Target, DUF3124 domain-containing protein from Bacteria (possibly one domain of it): MFVFTIFLCITSDYAFSEVSLRKEQTVYVPAYPHVFMGPRGTVFDLTITLIVRNTDLKKPITVTSVEYYDTGGKLAKKFLASPLKLNPMASTHILITEKDSSGGIGANFIVRWKAETEVNAPIIESVMIGGRSGQGISFIGVGQEIKE

Starting binder, a 93-residue minibinder: SEKEALAELKAAGKELQAAAEKVNASGGSEEAVKKFIADIKALRKRLAAILKKLPGDPDDIVDFSEPDFDDPNSVNQWAYLAVSDLESYFEKQ

Predicted complex (target, then binder):
């Protein structure tokens, strides 16, 4: 009886404390400036919106870099003139229009952020949207934490 | 001449890209950011003047929507969007 009670307390504490907090991340985000459509695989251009959302209710984060790499892994652009503080619940975006040909289908963002203390990790995603002649495509590239 | 204006436009586009790259390499120093904002203001005026010498509507070549000049990241985004606009324009020539 007492052993069962002790086990439940231990599992509850471990699950809650380990999952939610970071002081910094490097995040890879897929980017699709185009995809292929139709029976012949015709290029379908997309507009990309990279969004960084501070999910922490109390603490700011600082976005320190946003880099855009092409299909070959070459750095195409850096987007921040200076580090960007995101207040609790704040967000920011970077736009890649259909006129930007620098990326290719295997393009990606590398986003780096930090905080002074542990915070809830931000949501970092790309949104691809395209439309022509009554057809529309939209989907999300989900950010993935990587280790440098 | 149109040929001279196109050469000026290409040169201004390269200056625009270089300004963005330089400030991005600075780590956000106050001096670099201040110079960047001033340089982009001057480049916007220069681009508008060059585009008036070319056929077509300047707004079809470069989107001159004004960035927030109190936000260096807004200005930097405009700079890259304008570079993309110019690259697209020259690919169509």
């Amino acid at each position: 009886m007492f052993v069962f009670t002790i086990f439940l307390c231990i599992t509850s504490d471990y699950a809650f404390s380990e999952v939610s907090l970071r002081k910094e991340q490097t995040v890879y985000v897929p980017a699709y400036p185009h995809v292929f459509m139709g029976p012949r695989g015709t290029v379908f251009d997309l507009t990309i919106t990279l969004i960084v959302r501070n999910t922490d209710l109390k603490k700011p984060i600082t976005v320190t870099s946003v880099e855009y790499y092409d299909t070959g892994g070459k750095l195409a652009k850096k987007f921040l003139a200076s580090p960007l503080k995101l207040n609790p619940m704040a967000s920011t975006h970077i736009l890649i229009t259909e006129k930007d040909s620098s990326g290719g289908i295997g393009a990606n963002f590398i986003v780096r952020w930090k905080a002074e203390t542990e915070v809830n990790a931000p949501i970092i995603e790309s949104v691809m949207i395209g439309g022509r002649s009554g057809q529309g495509i939209s989907f999300i590239g989900v950010g993935q934490e990587i280790k440098e | 001449s149109e040929k001279e204006a196109l050469a000026e436009l290409k040169a201004a586009g390269k200056e625009l890209q270089a300004a963005a790259e330089k400030v991005n390499a600075s780590g956000g120093s106050e001096e670099a950011v201040k110079k960047f904002i001033a340089d982009i203001k001057a480049l916007r005026k220069r681009l508008a003047a060059i585009l008036k010498k070319l056929p077509g509507d300047p707004d079809d070549i470069v989107d001159f929507s004004e960035p927030d000049f109190d936000d260096p990241n807004s200005v930097n985004q405009w700079a890259y969007l304008a570079v993309s606009d110019l690259e697209s324009y020259f690919e169509k020539q």

The modelled site on the target combines strand residues (Tyr68, Lys77, Lys78, Leu84, His93, Ile94, Leu95, Ile96) with loop residues (Phe79 to Pro83, Thr97, and Lys99 to Ser102). It is a mixed surface: a greasy stretch around Phe79, Leu80 and Ala81, a strand edge at Ile94 and Leu95, and charges from Lys77, Lys78, Lys99 and Asp100.

The binder meets it mainly with helix 3. Asn73 and Asn76 hydrogen-bond to the target's backbone between Phe79 and Ser82, Gln77 and Leu81 sit against Ile94 and Leu95, and Tyr80 covers Lys77 and Phe79. Further along, Ser84, Asp85 and Ser88 face Lys99 and Asp100. Helix 1 adds Val23 and Asn24 near Lys78 and Ala81.

Every structure and every verdict on binding below is computed; nothing has been measured. Each candidate is compared with the current lead, which at first is the starting binder.

**Candidate 1: V23A**

The swap V23A, on helix 1, is predicted to be neutral, and the starting binder stays the current lead. Val23 rests against the target's Ala81; the smaller Ala23 only grazes it. Elsewhere in the model, the binder's Phe36 moves onto Ala81 and Tyr80 reaches Ile96 and the backbone of Thr97, while Ser84 loses its contacts with Lys77 and Asp100. These gains and losses may roughly cancel.

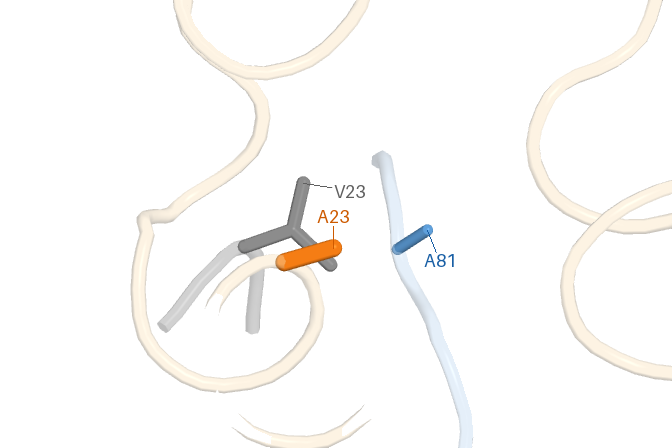
V23A beside the target's Ala81, with the old side chain in gray, the new one in orange and the target in blue. Dashes in these pictures mark polar contacts in a single prediction; the text goes by what most predictions agree on, which may be fewer bonds.

**Candidate 2: S88Y**

The swap S88Y, near the end of helix 3, scores above the current lead and replaces it. Ser88 touches the target's Lys99, and Tyr88 touches the same residue. The partner is unchanged, so the difference probably lies in the side chain: a large aromatic ring can cover more of a lysine than a small serine can.

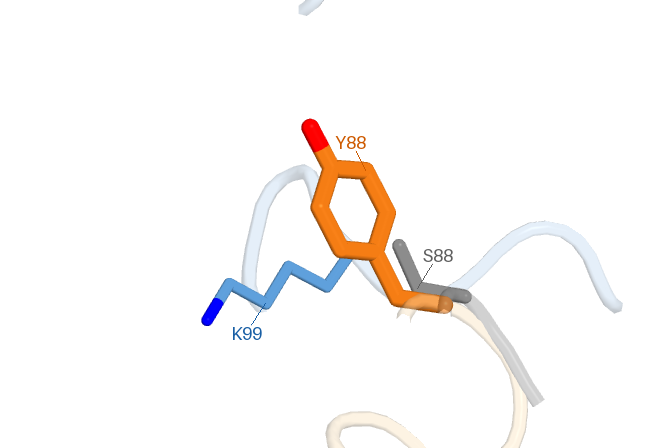
S88Y beside the target's Lys99.

**Candidate 3: Q77F**

With Q77F, in the middle of helix 3, the score falls far below that of the current lead, which is kept. In the lead, Gln77 lies against the target's Ile94 and hydrogen-bonds to the backbone of Leu95. With Phe77 the prediction no longer settles on a reliable placement, so no new contacts can be read. A plausible reason is that phenylalanine cannot make the hydrogen bond that glutamine makes to the strand.

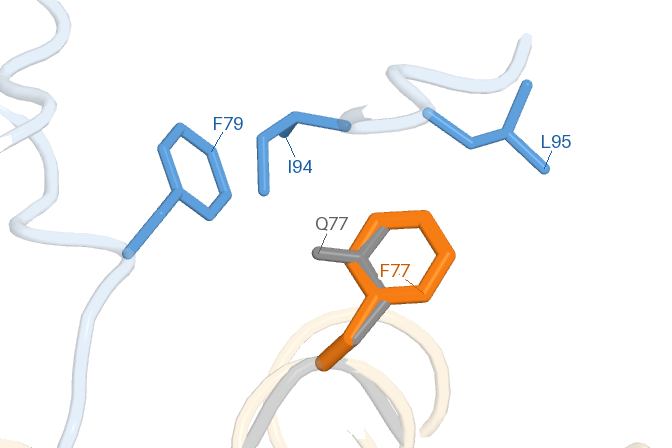
Q77F, laid onto the earlier design's pose, near the target's Phe79, Ile94 and Leu95.

**Candidate 4: N24G/F36M/Q77Y**

Three swaps come together here, N24G on helix 1, F36M on helix 2 and Q77Y on helix 3, and the combination is predicted to be strongly deleterious. The current lead stands. Asn24 had hydrogen bonds to the backbone of Lys78 and Ala81; Gly24, with no side chain to offer, merely brushes the target. Met36 gains contact with Ala81. Tyr77 keeps the bond to Leu95's backbone and touches Phe79, Ile94 and Leu95, yet Leu81 drops away from Leu95. The loss at position 24 may contribute, but the candidate does not separate the three swaps.

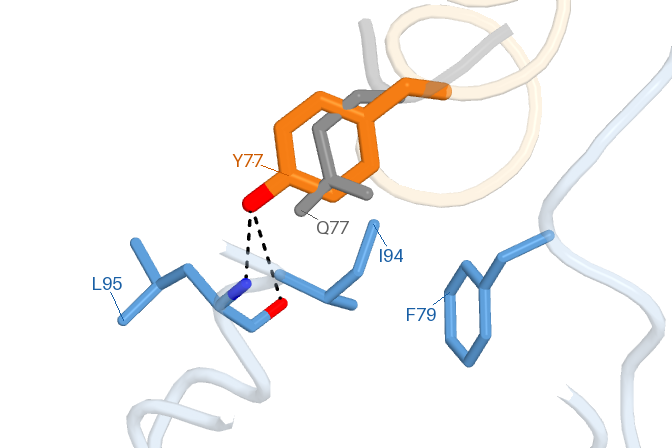
Q77Y near the target's Phe79, Ile94 and Leu95.

**Candidate 5: N24F**

N24F on its own is predicted to diminish binding, so the current lead remains. Asn24 hydrogen-bonds to the backbone of Lys78 and Ala81. Phe24 gives that up for broad contact with Lys78, Phe79, Leu80 and Ala81. Tyr80 also gains Ile96 and Asp100, but Leu81 leaves Leu95 and Ser84 leaves Asp100. The bulk of the ring may be what disturbs these neighbours; more contact at one position does not guarantee a better interface.

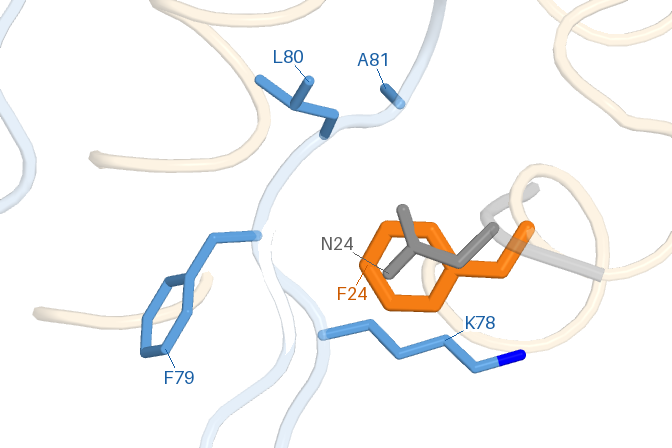
N24F near the target's Lys78, Phe79, Leu80 and Ala81.

**Candidate 6: Y80N**

The swap Y80N, on helix 3, is predicted to be deleterious, and the current lead is unchanged. Tyr80 spans the target's Lys77 and Phe79 and hydrogen-bonds to the backbone of Lys78. Asn80 keeps only Phe79. The likely reason is size: asparagine is much shorter than tyrosine and has no ring to lay across the surface.

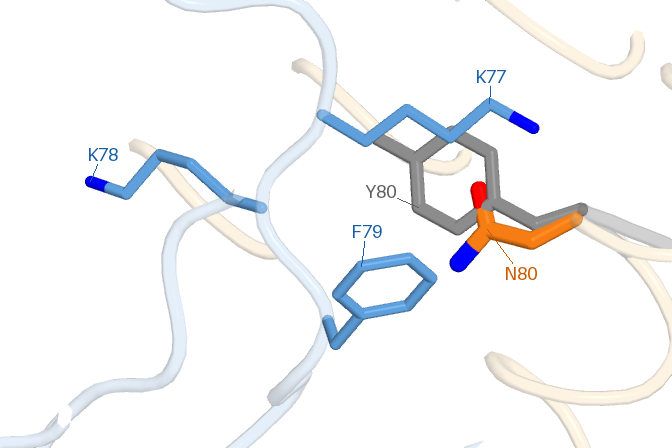
Y80N near the target's Lys77, Lys78 and Phe79.

**Candidate 7: L81Y**

L81Y, one residue further along helix 3, scores below the current lead and is not carried forward. Leu81 sits against the target's Leu95. Tyr81 holds that contact and adds Thr97, while Asn76 gains a hydrogen bond to the backbone of Lys78 and Ser84 loses its bond to Asp100. On balance these contacts do not explain the lower score.

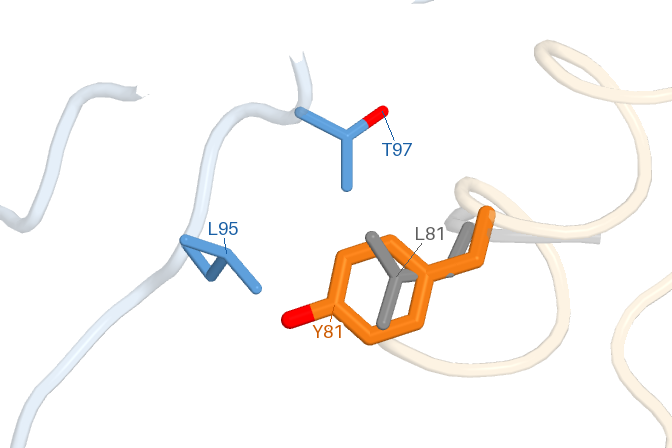
L81Y near the target's Leu95 and Thr97.

**Candidate 8: N73K**

The swap N73K, towards the start of helix 3, is predicted to be strongly deleterious, leaving the current lead in place. Asn73 touches Leu80 and hydrogen-bonds to the backbone of Ala81 and Ser82. With Lys73 the binder has no dependable predicted placement, so its contacts cannot be described. One possible reason is charge, since lysine adds a positive group to a site that already holds several lysines.

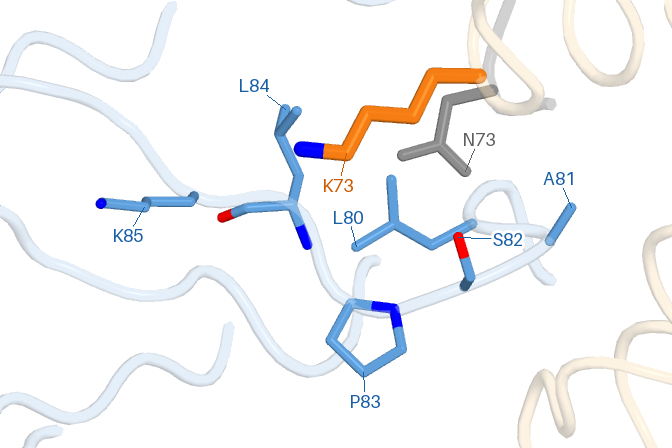
N73K, laid onto the earlier design's pose, near the target's Leu80, Ala81, Ser82, Pro83, Leu84 and Lys85.

**Candidate 9: V23I/G28D/Y80E**

This candidate joins V23I on helix 1, G28D in a loop and Y80E on helix 3, and its modelled interface deteriorates badly. The current lead is retained. Ile23 still lies against Ala81, and Asp28, like Gly28 before it, makes only marginal contact. At position 80, Glu80 forms a salt bridge with Lys77 and keeps Phe79, but the hydrogen bond to Lys78's backbone is gone. The new charge pairing evidently does not rescue the combination, though the blame cannot be assigned to one swap.

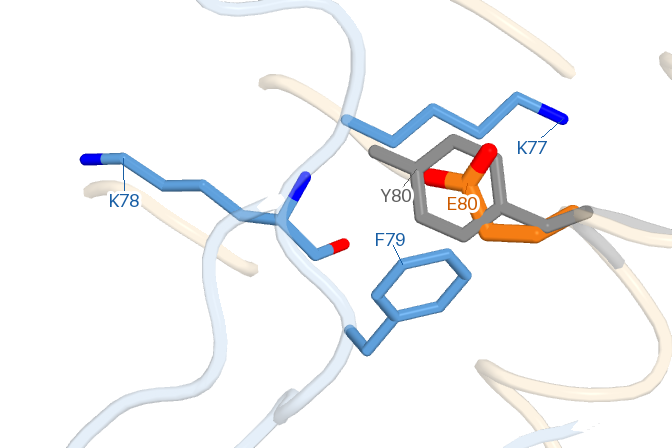
Y80E near the target's Lys77, Lys78 and Phe79.

**Candidate 10: L81E**

L81E is predicted to be deleterious, and the current lead holds. Leu81's contact with the target's Leu95 shrinks to a light touch with Glu81. This fits a simple reading: a charged side chain is a poor substitute for leucine against another leucine, and here it finds no new partner in return.

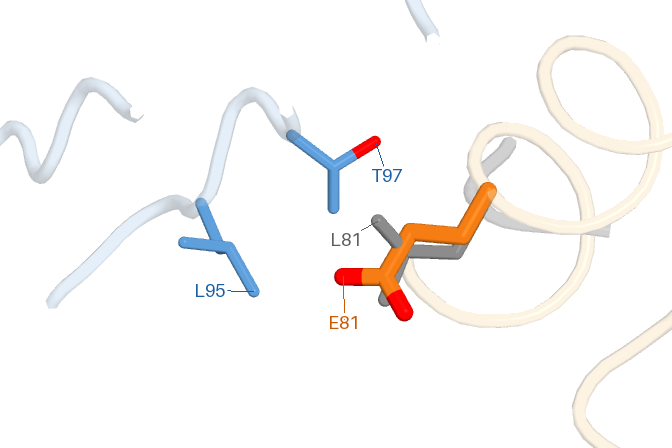
L81E near the target's Leu95 and Thr97.

**Candidate 11: N76L**

The swap N76L, on helix 3, is predicted to be beneficial and becomes the current lead. Asn76 hydrogen-bonds to the backbone of Phe79 and touches Ala81. Leu76 gives up that bond and lies against Phe79, Leu80 and Ala81 instead; Ser84 also loses its hydrogen bond to Asp100. The gain probably reflects a hydrophobic side chain meeting a hydrophobic patch.

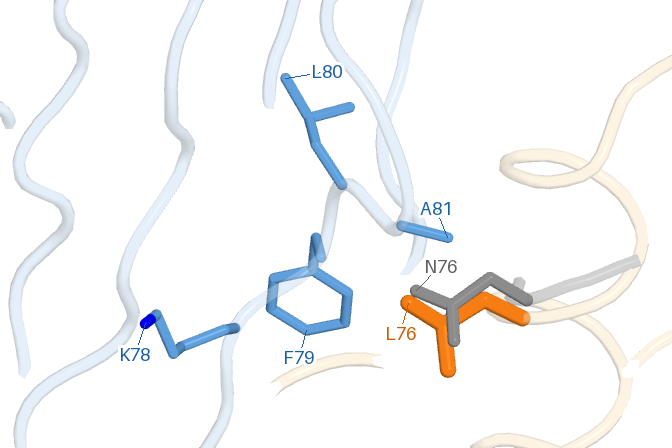
N76L near the target's Lys78, Phe79, Leu80 and Ala81.

**Candidate 12: P72M/L76K/Y80F**

Three helix 3 swaps, P72M, L76K and Y80F, together score far below the current lead, which stays. In the lead, Pro72 has slight contact with Ala81 and Ser82, Leu76 covers Phe79, Leu80 and Ala81, and Tyr80 touches Lys77, Lys78 and Phe79 while hydrogen-bonding to Lys78's backbone. The combined variant has no trustworthy placement. Exchanging Leu76 for a charged lysine beside this greasy patch may be part of the problem, but no swap is tested alone.

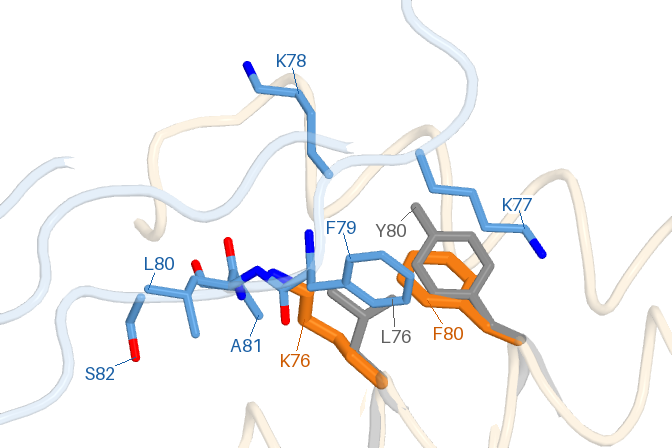
Y80F and L76K, laid onto the earlier design's pose, near the target's Lys77, Lys78, Phe79, Leu80, Ala81 and Ser82.

**Candidate 13: D85E**

D85E, on helix 3, is predicted to be neutral, so the current lead does not change. Asp85 forms a salt bridge with the target's Lys99; Glu85 carries the same charge but has only faint contact with it. The unchanged ranking suggests that this salt bridge contributes little to the predicted binding.

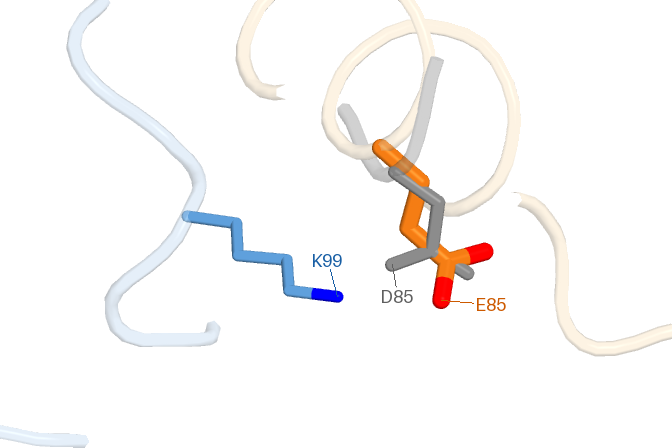
D85E beside the target's Lys99.

**Candidate 14: N24L/S29D/S84A**

The swaps N24L on helix 1, S29D in a loop and S84A on helix 3 leave the score about level with the current lead, which is kept. Leu24 still touches Lys78 but loses Asn24's hydrogen bond to that residue's backbone. Position 29 has no lasting contact with the target before or after, and Ala84 stays against Asp100 as Ser84 did. The contacts change little overall, which fits the result, although opposing effects could be hidden in the combination.

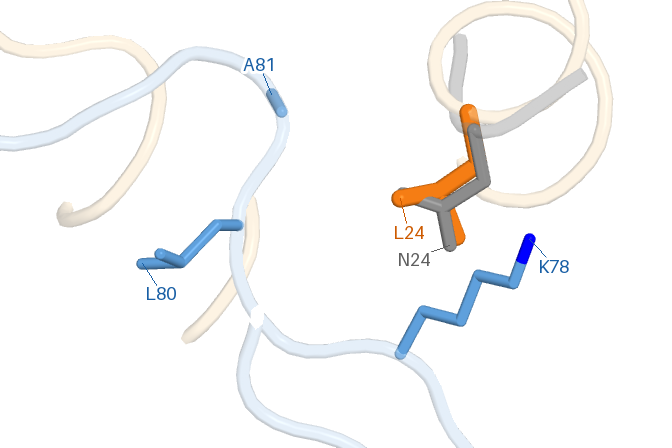
N24L near the target's Lys78, Leu80 and Ala81.

**Candidate 15: L76D/Q77N/L81N**

Three neighbouring swaps on helix 3, L76D, Q77N and L81N, are together predicted to boost binding, and this candidate becomes the current lead. Leu76's hydrophobic contacts give way to a salt bridge between Asp76 and the target's Lys77, plus a hydrogen bond to Leu80's backbone. Asn77 sits against Ile94 and hydrogen-bonds to the backbone of Leu95, where Gln77 had only light contact. Asn81 also bonds to Leu95's backbone and touches Thr97. Asn24 shifts its hydrogen bonding from Lys78 to the backbone of Phe79 and Leu80, while Tyr80 loses Lys78. The added polar pairing probably helps, but its share cannot be divided among the swaps.

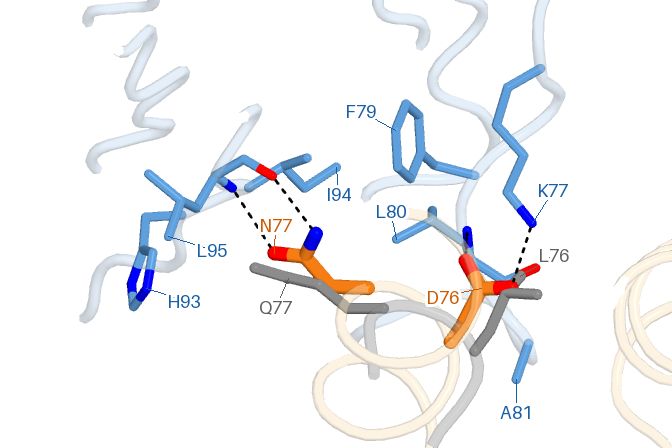
L76D and Q77N near the target's Lys77, Phe79, Leu80, Ala81, His93, Ile94 and Leu95.

**Candidate 16: V33W/D76Y/N77F**

V33W on helix 2 joins D76Y and N77F on helix 3, and the set is predicted to be strongly deleterious. The current lead stands. Val33 makes only slight contact with Ala81 and Ser82, whereas Asp76 and Asn77 supply the salt bridge to Lys77 and the hydrogen bonds to the backbone of Leu80 and Leu95. With all three replaced by large aromatics, the model finds no convincing placement. Loss of that polar pairing is a reasonable suspect, though the swaps are not separated.

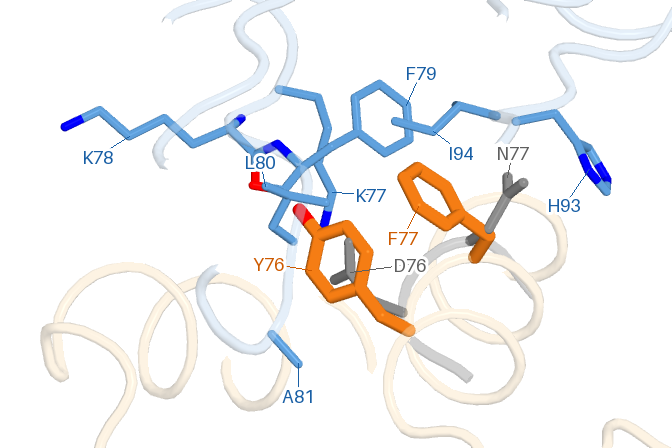
N77F and D76Y, laid onto the earlier design's pose, near the target's Lys77, Lys78, Phe79, Leu80, Ala81, His93 and Ile94.

**Final design**

The best design is candidate 15, which differs from the starting binder by N76D/Q77N/L81N/S88Y and is predicted to bind far better: SEKEALAELKAAGKELQAAAEKVNASGGSEEAVKKFIADIKALRKRLAAILKKLPGDPDDIVDFSEPDFDDPNSVDNWAYNAVSDLEYYFEKQ

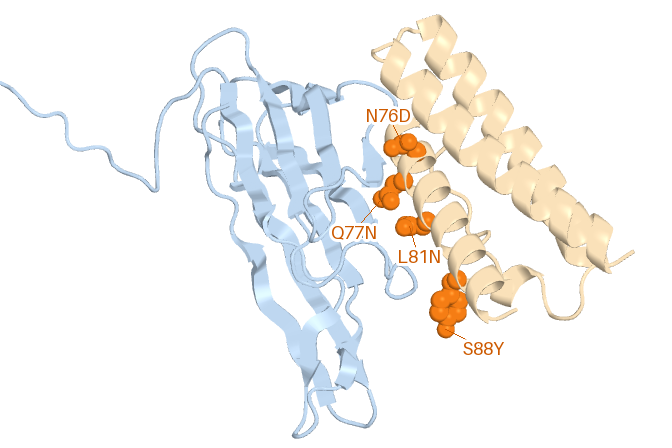
The whole final complex, with the target in pale blue, the binder in pale orange and the side chains that differ from the start as orange spheres.

**What this target wants from a binder**

The predictions favor a third helix that pairs with the target's exposed backbone while covering its greasy patches. At position 73, asparagine reaches the backbone of Ala81 and Ser82, and lysine is to be avoided. Position 77 favors a compact polar side chain that bonds to Leu95's backbone: phenylalanine alone fares far worse, and both combinations with an aromatic there fail too.

Position 76 accepts more than one solution. Leucine helps on its own against Phe79, Leu80 and Ala81, and aspartate, paired with Lys77, belongs to the best combination. Lysine and tyrosine appear only in failed combinations, so the doubt about them remains.

Position 80 wants tyrosine, whose ring and hydroxyl both find partners; asparagine is too small, and glutamate and phenylalanine occur only in poor combinations. At position 81, tyrosine and glutamate each lower the score, while asparagine does well alongside its two companion swaps. At position 88, tyrosine over Lys99 is a clear predicted gain.

Helix 1 plays a supporting part. Position 24 suits asparagine and should not carry a phenylalanine, though leucine passes within a neutral combination. Positions 23 and 85 tolerate the small changes V23A and D85E, so they offer little to gain. Above all, the predictions warn against judging a swap by added contact alone: N24F and L81Y both touch more of the target and still score lower.